The target is the C-terminal domain of the RNA polymerase alpha chain from Paenibacillus, in this sequence: MSEHTIIPLTISHSLIAAEWDSERNKKLTPDDVHAASHRRAWWVCQYGHVEFNPVRIRVRDIGCAACKSARWKKEMAERIKLRHELEGTFKDLEYHPEMSLKEIFKVTTPMEGSLDDLINKKVEARIYNCLLRARLDTVDEILELNYEELCRVRNLGDLSIRRLYEVLKDYASKNADSLSSES
The starting binder is a minibinder of 71 residues: SSNRPRYEPLVTVLYDENGNAIIVTRAYRVDEDGKEREFLEESQTTVPEENLSEEVAEAAIRRVEAALAAQ

Here is the predicted structure of the unmutated complex.
Amino acid sequence: MSEHTIIPLTISHSLIAAEWDSERNKKLTPDDVHAASHRRAWWVCQYGHVEFNPVRIRVRDIGCAACKSARWKKEMAERIKLRHELEGTFKDLEYHPEMSLKEIFKVTTPMEGSLDDLINKKVEARIYNCLLRARLDTVDEILELNYEELCRVRNLGDLSIRRLYEVLKDYASKNADSLSSES
Amino acid sequence: SSNRPRYEPLVTVLYDENGNAIIVTRAYRVDEDGKEREFLEESQTTVPEENLSEEVAEAAIRRVEAALAAQ
């Protein structure tokens, strides 16, 4: 009578299950579904792509469809080109994923300011909303993050992280030469 | 008809410069093995991010399905 065993997605496909968007899926968890399920679920990949697709499709495609699409490949090429144009800044951020932004910008004292003081939400609305949703309400909280932690912020991709770096650099420079040096 | 197209609408969310969610819904013809996919139809719907929901995403899916059925 019981011809099959229901194997939870968390057991059968742990890497796919790790992309489960728990907030958007609310009470539905990867333990409640199996790999062949036709049920649609919310997904977020390591690059912040949000998708709403059946479990079986996520499994079949071995992850994020956006990452594999020609449109996304074009967008990734644009991000890489832009990163190379700012290579020094991204180079430091990428090569030192455990260095906090505070360390990268050489900020030695607490920096005053709120998210509203840092981000012009009319210009950088996506970055603003991503940080607000992550409860990063102050400049100091953001400065404590490293690159790896920034990559975990939902929907905050490399282009947005790069923009955030530029905004923080400008903000830090406006709030004096707060380097550990005399200037 | 026994040769009715099988398709899989796929939904990806992108964000514009103002932080609005662009719901990109694409329908592909899918063969039995799922390897050959012919692009059939795309729809884009933009909503404020606070309005991004399952209901909105499912409506976007239904719009693409309706467009394909209307051919």
Both the structures and the verdicts on whether a change strengthens, weakens or preserves binding are computed, not measured.

The first round takes the starting design as the incumbent and combines three substitutions: Glu17Pro in a loop, Val24Ile in the second strand and Ile61Leu in the first helix. Glu17 has no lasting contact with the target, Val24 only grazes the target's Arg71, and Ile61 packs against the target's Arg40 and Phe52. What the triple variant does to binding, relative to the incumbent, is predicted to be a reduction. Pro17 and Ile24 make no steady contact, Leu61 keeps Arg40 but loses Phe52, and the whole pose shifts. The lost contact with an aromatic residue may contribute, though the three changes cannot be separated. The starting design remains the incumbent.

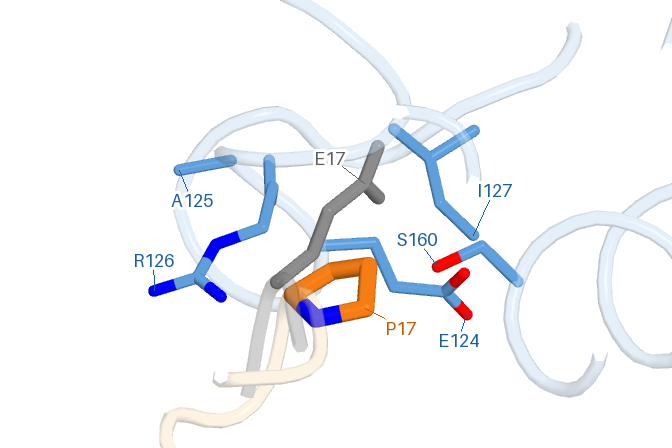
Close-up of Glu17Pro, with the old binder laid onto the new pose: the old side chain is gray, the new one orange, and the target's Glu124, Ala125, Arg126, Ile127 and Ser160 are blue. Each close-up shows one of several predicted models, with close polar atoms joined by dashes; the discussion ignores those that don't recur across predictions.

The second round pairs Glu8Lys, in the first strand, with Val24Asn. Glu8 forms a salt bridge with the target's Arg56 and rests against its Ile57, while Val24 again only brushes Arg71. Under this pair, the interface with the target is predicted to become weaker. The model gives no trustworthy placement for the variant, so its new contacts cannot be read. Lysine probably suits this spot poorly because it sets a positive charge where the target already presents arginine, but the share due to Val24Asn is unknown. Neither substitution is kept.

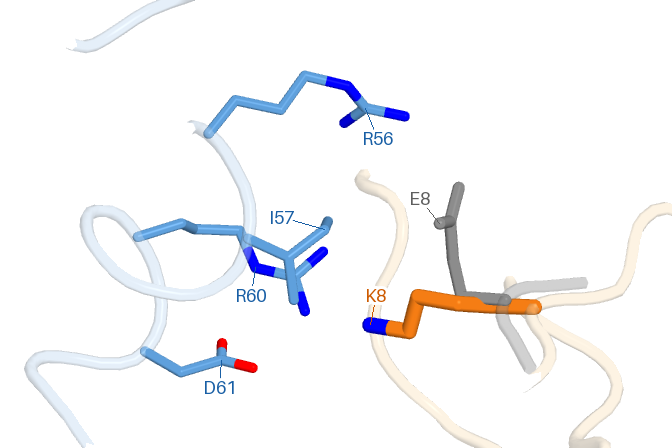
Close-up of Glu8Lys, with the target's Arg56, Ile57, Arg60 and Asp61 drawn.

The third round joins Arg6Glu and Val11Thr, both in the first strand. Arg6 has no steady partner on the target. Val11 pairs backbone to backbone with the target's Phe52, packs against that same residue, and makes a further backbone hydrogen bond to Asn53. On this double substitution, the prediction is that binding stays put. Glu6 is as unengaged as Arg6, and Thr11 retains every contact of Val11, plausibly because threonine is close to valine in size. The incumbent does not change.

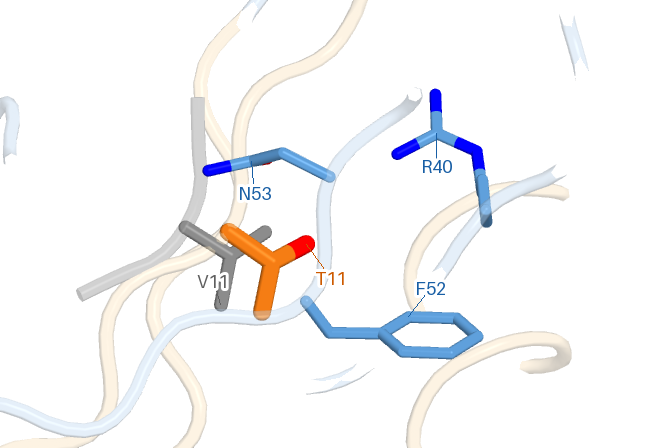
Close-up of Val11Thr, with the target's Arg40, Phe52 and Asn53 drawn.

The fourth round makes three substitutions at once: Leu14Met at the end of the first strand, and Glu49Asp and Ser53Thr in the loop before the helix. Leu14 skims the target's Arg71, Glu49 forms a salt bridge with Arg24, and Ser53 lightly touches Trp42. Introducing the three together into the binder is expected to raise its affinity for the target. Yet the contacts hardly differ: Met14 now skims Glu75, Asp49 keeps the salt bridge with Arg24, and Thr53 still touches Trp42 lightly. They do not explain the gain, nor show which substitution matters. All three are carried forward in a new incumbent.

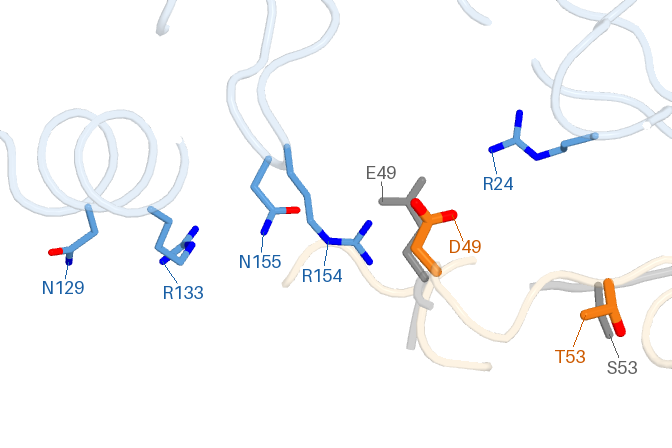
Close-up of Glu49Asp and Ser53Thr, with the target's Arg24, Asn129, Arg133, Arg154 and Asn155 drawn.

The fifth round returns to the first strand with Pro9Val and Thr12Pro. The backbone of Pro9 hydrogen-bonds to the target's Arg40; Thr12 hydrogen-bonds to Glu51 and packs against it. The double variant behaves, by prediction, as a binder equivalent to the incumbent. Val9 preserves the bond to Arg40. Pro12, which has no hydroxyl group, loses the hydrogen bond and merely grazes Val50 and Glu51, while Leu10 of the binder gains packing on Ile57. That gain may offset the loss. The incumbent stands, with Pro9 and Thr12 in place.

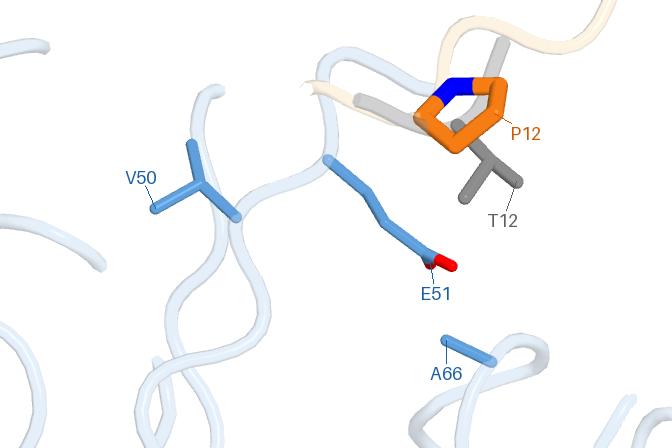
Close-up of Thr12Pro, with the target's Val50, Glu51 and Ala66 drawn.

The sixth round is a single substitution, Tyr7Asp, near the start of the first strand. Tyr7 has no steady contact with the target. What Tyr7Asp does to binding, relative to the incumbent, is predicted to be an improvement. Asp7 forms a salt bridge with the target's Arg60 and packs on Ile57; beside it, Glu8 gains contact with Pro54 and Leu10 with Ile57. A negative charge facing an arginine is the likely reason. Asp7 joins the incumbent.

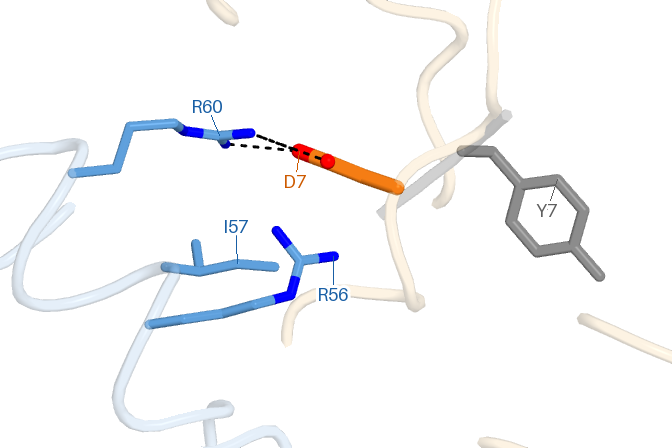
Close-up of Tyr7Asp, with the old binder laid onto the new pose and the target's Arg56, Ile57 and Arg60 drawn.

The seventh round tests Val13Trp, also alone. Val13 pairs backbone to backbone with the target's Val50 and packs against it. Under Val13Trp, the interface with the target is predicted to become far weaker. Trp13 itself keeps both contacts with Val50, and the binder's Thr12 gains Ala66 while its Tyr15 gains Lys122 and Val123. The helix, however, suffers: Ala57 loses Trp42 and Ile61 loses Phe52. The bulk of tryptophan perhaps fits too tightly here and disturbs the helix's packing. Val13 stays.

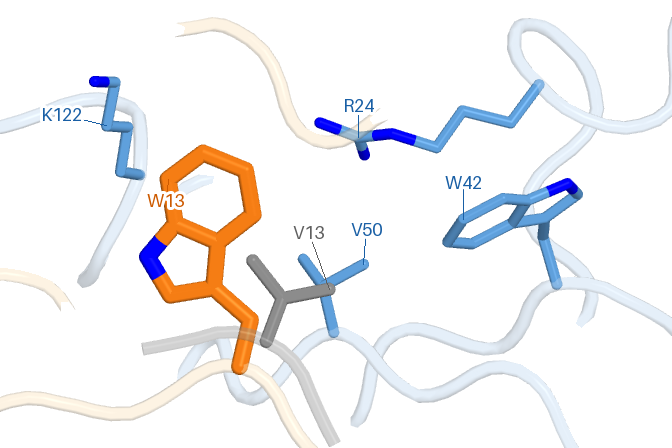
Close-up of Val13Trp, with the target's Arg24, Trp42, Val50 and Lys122 drawn.

The eighth round combines Asp7Asn, Arg37Lys in the third strand and Ala57Pro in the helix. Asp7 holds its salt bridge with the target's Arg60 and its packing on Ile57; Arg37 sits close to the like-charged Arg60 but forms a salt bridge with Asp61; Ala57 packs on Trp42 and Phe52. On this triple substitution, the prediction is that binding goes down. Asn7 and Lys37 have no steady contact, whereas Pro57 keeps both of its aromatic neighbours. The pose shifts, bringing Met14 onto Trp72 and Glu54 onto Trp42. Asparagine's lack of charge can account for the lost bridge to Arg60, but not for how the penalty divides among the three. The incumbent is unchanged.

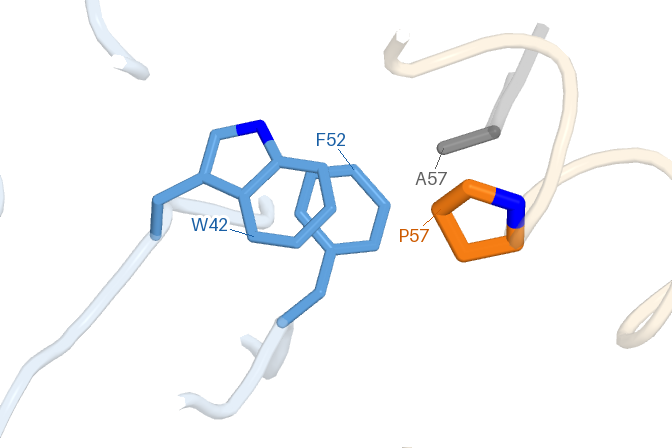
Close-up of Ala57Pro, with the target's Trp42 and Phe52 drawn.

The ninth round replaces one loop residue near the beginning of the chain, Arg4Asn. Arg4 has no steady contact with the target. Introducing Arg4Asn into the binder is expected to leave its affinity for the target as it was. Asn4 is equally unengaged, which fits a position outside the interface. The incumbent keeps Arg4.

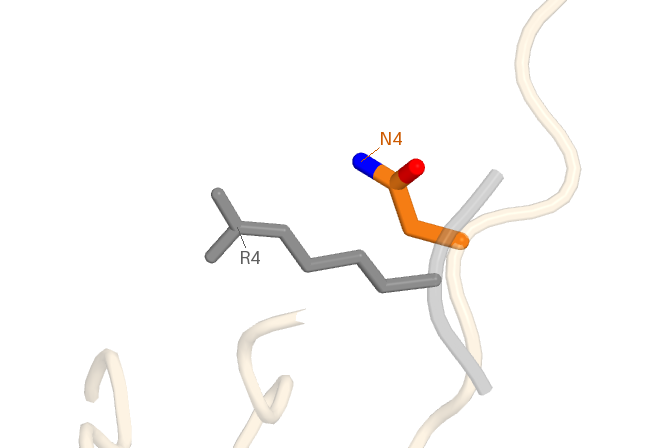
Close-up of Arg4Asn, where no target residue is close enough to be drawn.

The tenth round puts tyrosine back at position 7, Asp7Tyr, together with Met14Val. Asp7 contacts the target's Arg60 and Ile57 as before, and Met14 skims Arg71. The double variant behaves, by prediction, as a compromised binder. Tyr7 finds no steady partner, Val14 skims Arg71 just as methionine does, and the contacts of Glu8 with Pro54 and of Leu10 with Ile57 disappear. Losing the negative charge at position 7 is the likelier cause, in keeping with the sixth round, where that position changes alone. Neither substitution is retained.

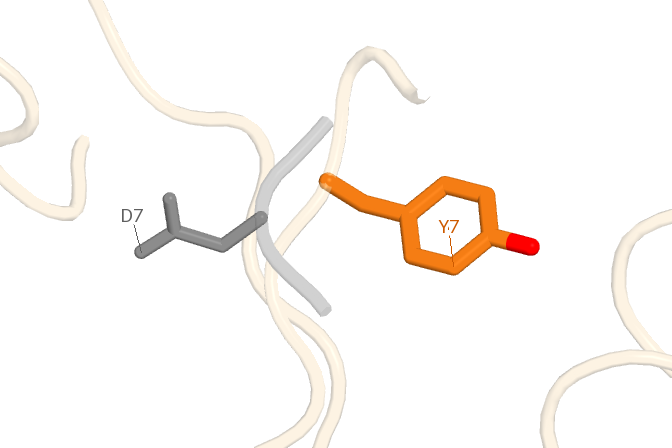
Close-up of Asp7Tyr, with the old binder laid onto the new pose and no target residue close enough to be drawn.

The eleventh round again includes Asp7Tyr, now with Tyr15Phe at the end of the first strand and Glu54Val in the helix. Besides the contacts of Asp7, the incumbent has Tyr15 packed on the target's Asn155 and Glu54 on Phe52. What this triple variant does to binding, relative to the incumbent, is predicted to be a reduction. Tyr7 is once more without a steady contact. Phe15 moves to Val50, and Val54 packs on both Trp42 and Phe52, but the pose shifts, Glu8 leaves Pro54, and Arg37 loses its salt bridge with Asp61. The missing acid at position 7 may again weigh most; the effects of the other two remain unresolved. The incumbent holds.

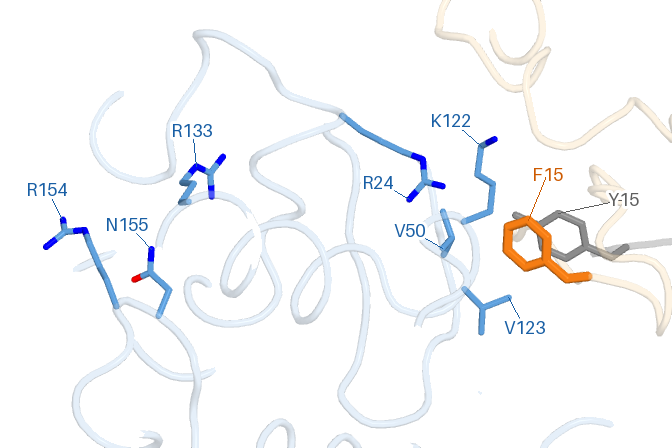
Close-up of Tyr15Phe, with the target's Arg24, Val50, Lys122, Val123, Arg133, Arg154 and Asn155 drawn.

The twelfth round trims two side chains, with Val11Ala in the strand and Glu58Asp in the helix. Val11 has its backbone bonds to the target's Phe52 and Asn53 and its packing on Phe52, where Glu58 also packs. Under this pair, the interface with the target is predicted to become weaker. Ala11 retains the same kinds of contact, while Asp58 only brushes Arg40 and Phe52. Both new side chains are smaller and probably cover Phe52 less well, though the round does not show which matters more. Val11 and Glu58 remain.

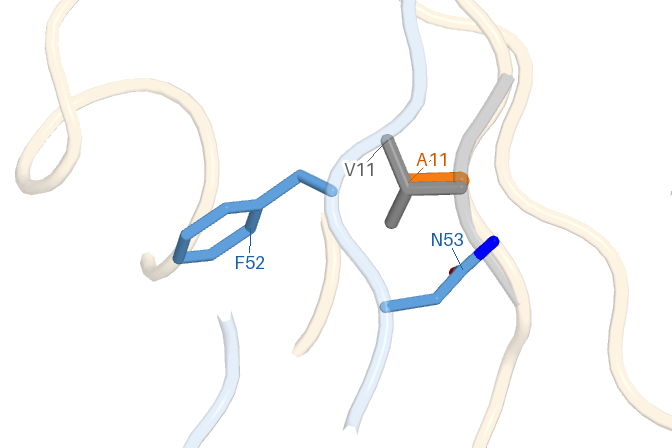
Close-up of Val11Ala, with the old binder laid onto the new pose and the target's Phe52 and Asn53 drawn.

The thirteenth round revisits the loop at position 17 with Glu17Tyr alone. Glu17 has no steady contact with the target. On Glu17Tyr, the prediction is that binding stays put. Tyr17 gains no lasting contact either, so even a large aromatic side chain seems to find nothing to hold here. The incumbent keeps Glu17.

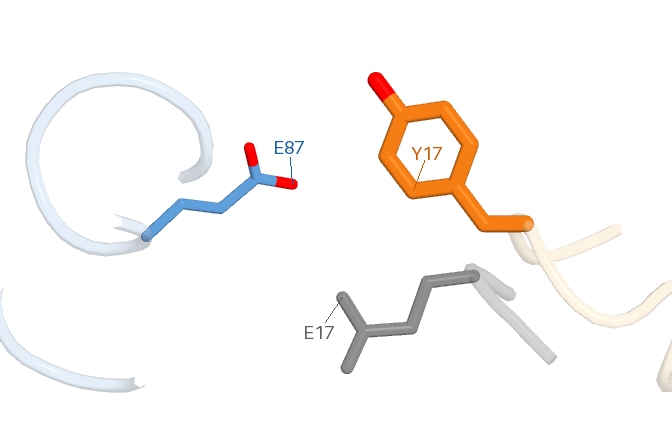
Close-up of Glu17Tyr, with the old binder laid onto the new pose and the target's Glu87 drawn.

The fourteenth round pairs Arg6His with Pro9Val, both in the first strand. Arg6 has no steady contact, and the backbone of Pro9 hydrogen-bonds to the target's Arg40. Introducing both into the binder is expected to raise its affinity for the target. His6 remains without a steady contact and Val9 keeps the bond to Arg40, but the pose shifts: Glu8 now forms the salt bridge with Arg60, Asp7 gives it up, and Glu8 leaves Pro54. This exchange of one acid for another does not clearly explain the gain, and the two substitutions are not separated. Both are carried forward.

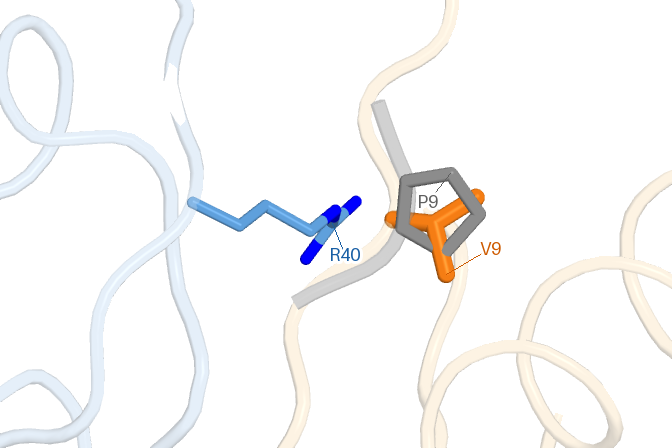
Close-up of Pro9Val, with the old binder laid onto the new pose and the target's Arg40 drawn.

The fifteenth round makes one small change, Thr12Ser. Thr12 hydrogen-bonds to the target's Glu51 and packs on both Glu51 and Trp72. Thr12Ser behaves, by prediction, as a binder equivalent to the incumbent. Ser12 keeps the hydrogen bond and the contact with Trp72 but no longer packs on Glu51, and the pose shifts. Serine retains the hydroxyl group, which may be why so little changes. Thr12 stays.

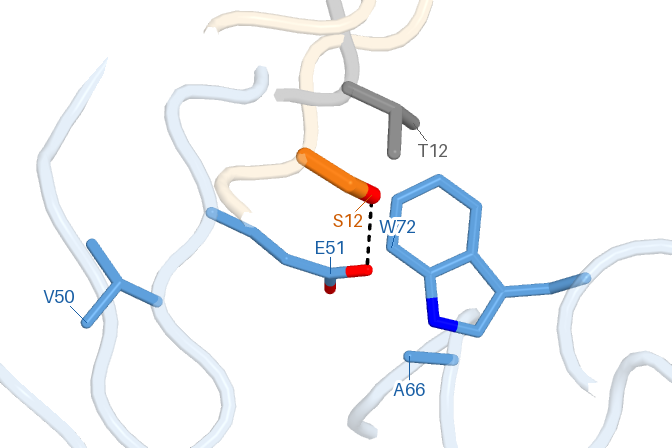
Close-up of Thr12Ser, with the target's Val50, Glu51, Ala66 and Trp72 drawn.

The best design overall is therefore the one from the fourteenth round, predicted to bind far better than the starting design. It carries Arg6His, Tyr7Asp, Pro9Val, Leu14Met, Glu49Asp and Ser53Thr: SSNRPHDEVLVTVMYDENGNAIIVTRAYRVDEDGKEREFLEESQTTVPDENLTEEVAEAAIRRVEAALAAQ

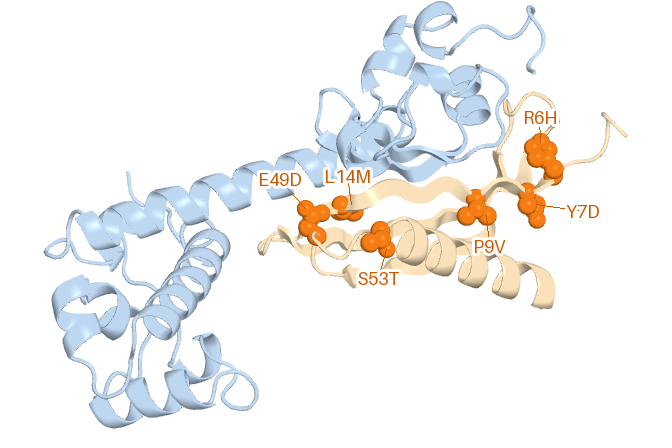
The whole final complex, with the target in pale blue, the binder in pale orange, and the side chains that differ from the starting design shown as orange spheres.

The predictions favor a binder whose first strand pairs with the target's strand around Val50 to Asn53 and whose helix covers Trp42 and Phe52. At positions 7 and 8 they favor acids, facing Arg56 and Arg60: aspartate at 7 helps when introduced alone, every round that removes it fares worse, and lysine at 8 belongs to a weakened pair. Positions 9, 11 and 13 work largely through their backbones. Valine serves at all three; threonine is tolerated at 11, alanine there appears in a losing pair, and tryptophan at 13 is the clearest change to avoid. Position 10 calls for a greasy side chain against Ile57, and position 12 accepts threonine or serine, with proline tolerated alongside Pro9Val. An acid at 49 meets Arg24, and arginine at 37 meets Asp61. In the helix, Ala57, Glu58 and Ile61 are best left alone, since changes there occur only in losing combinations, though none is tested by itself. Positions 4 and 17 lie outside the interface, and single substitutions there change little.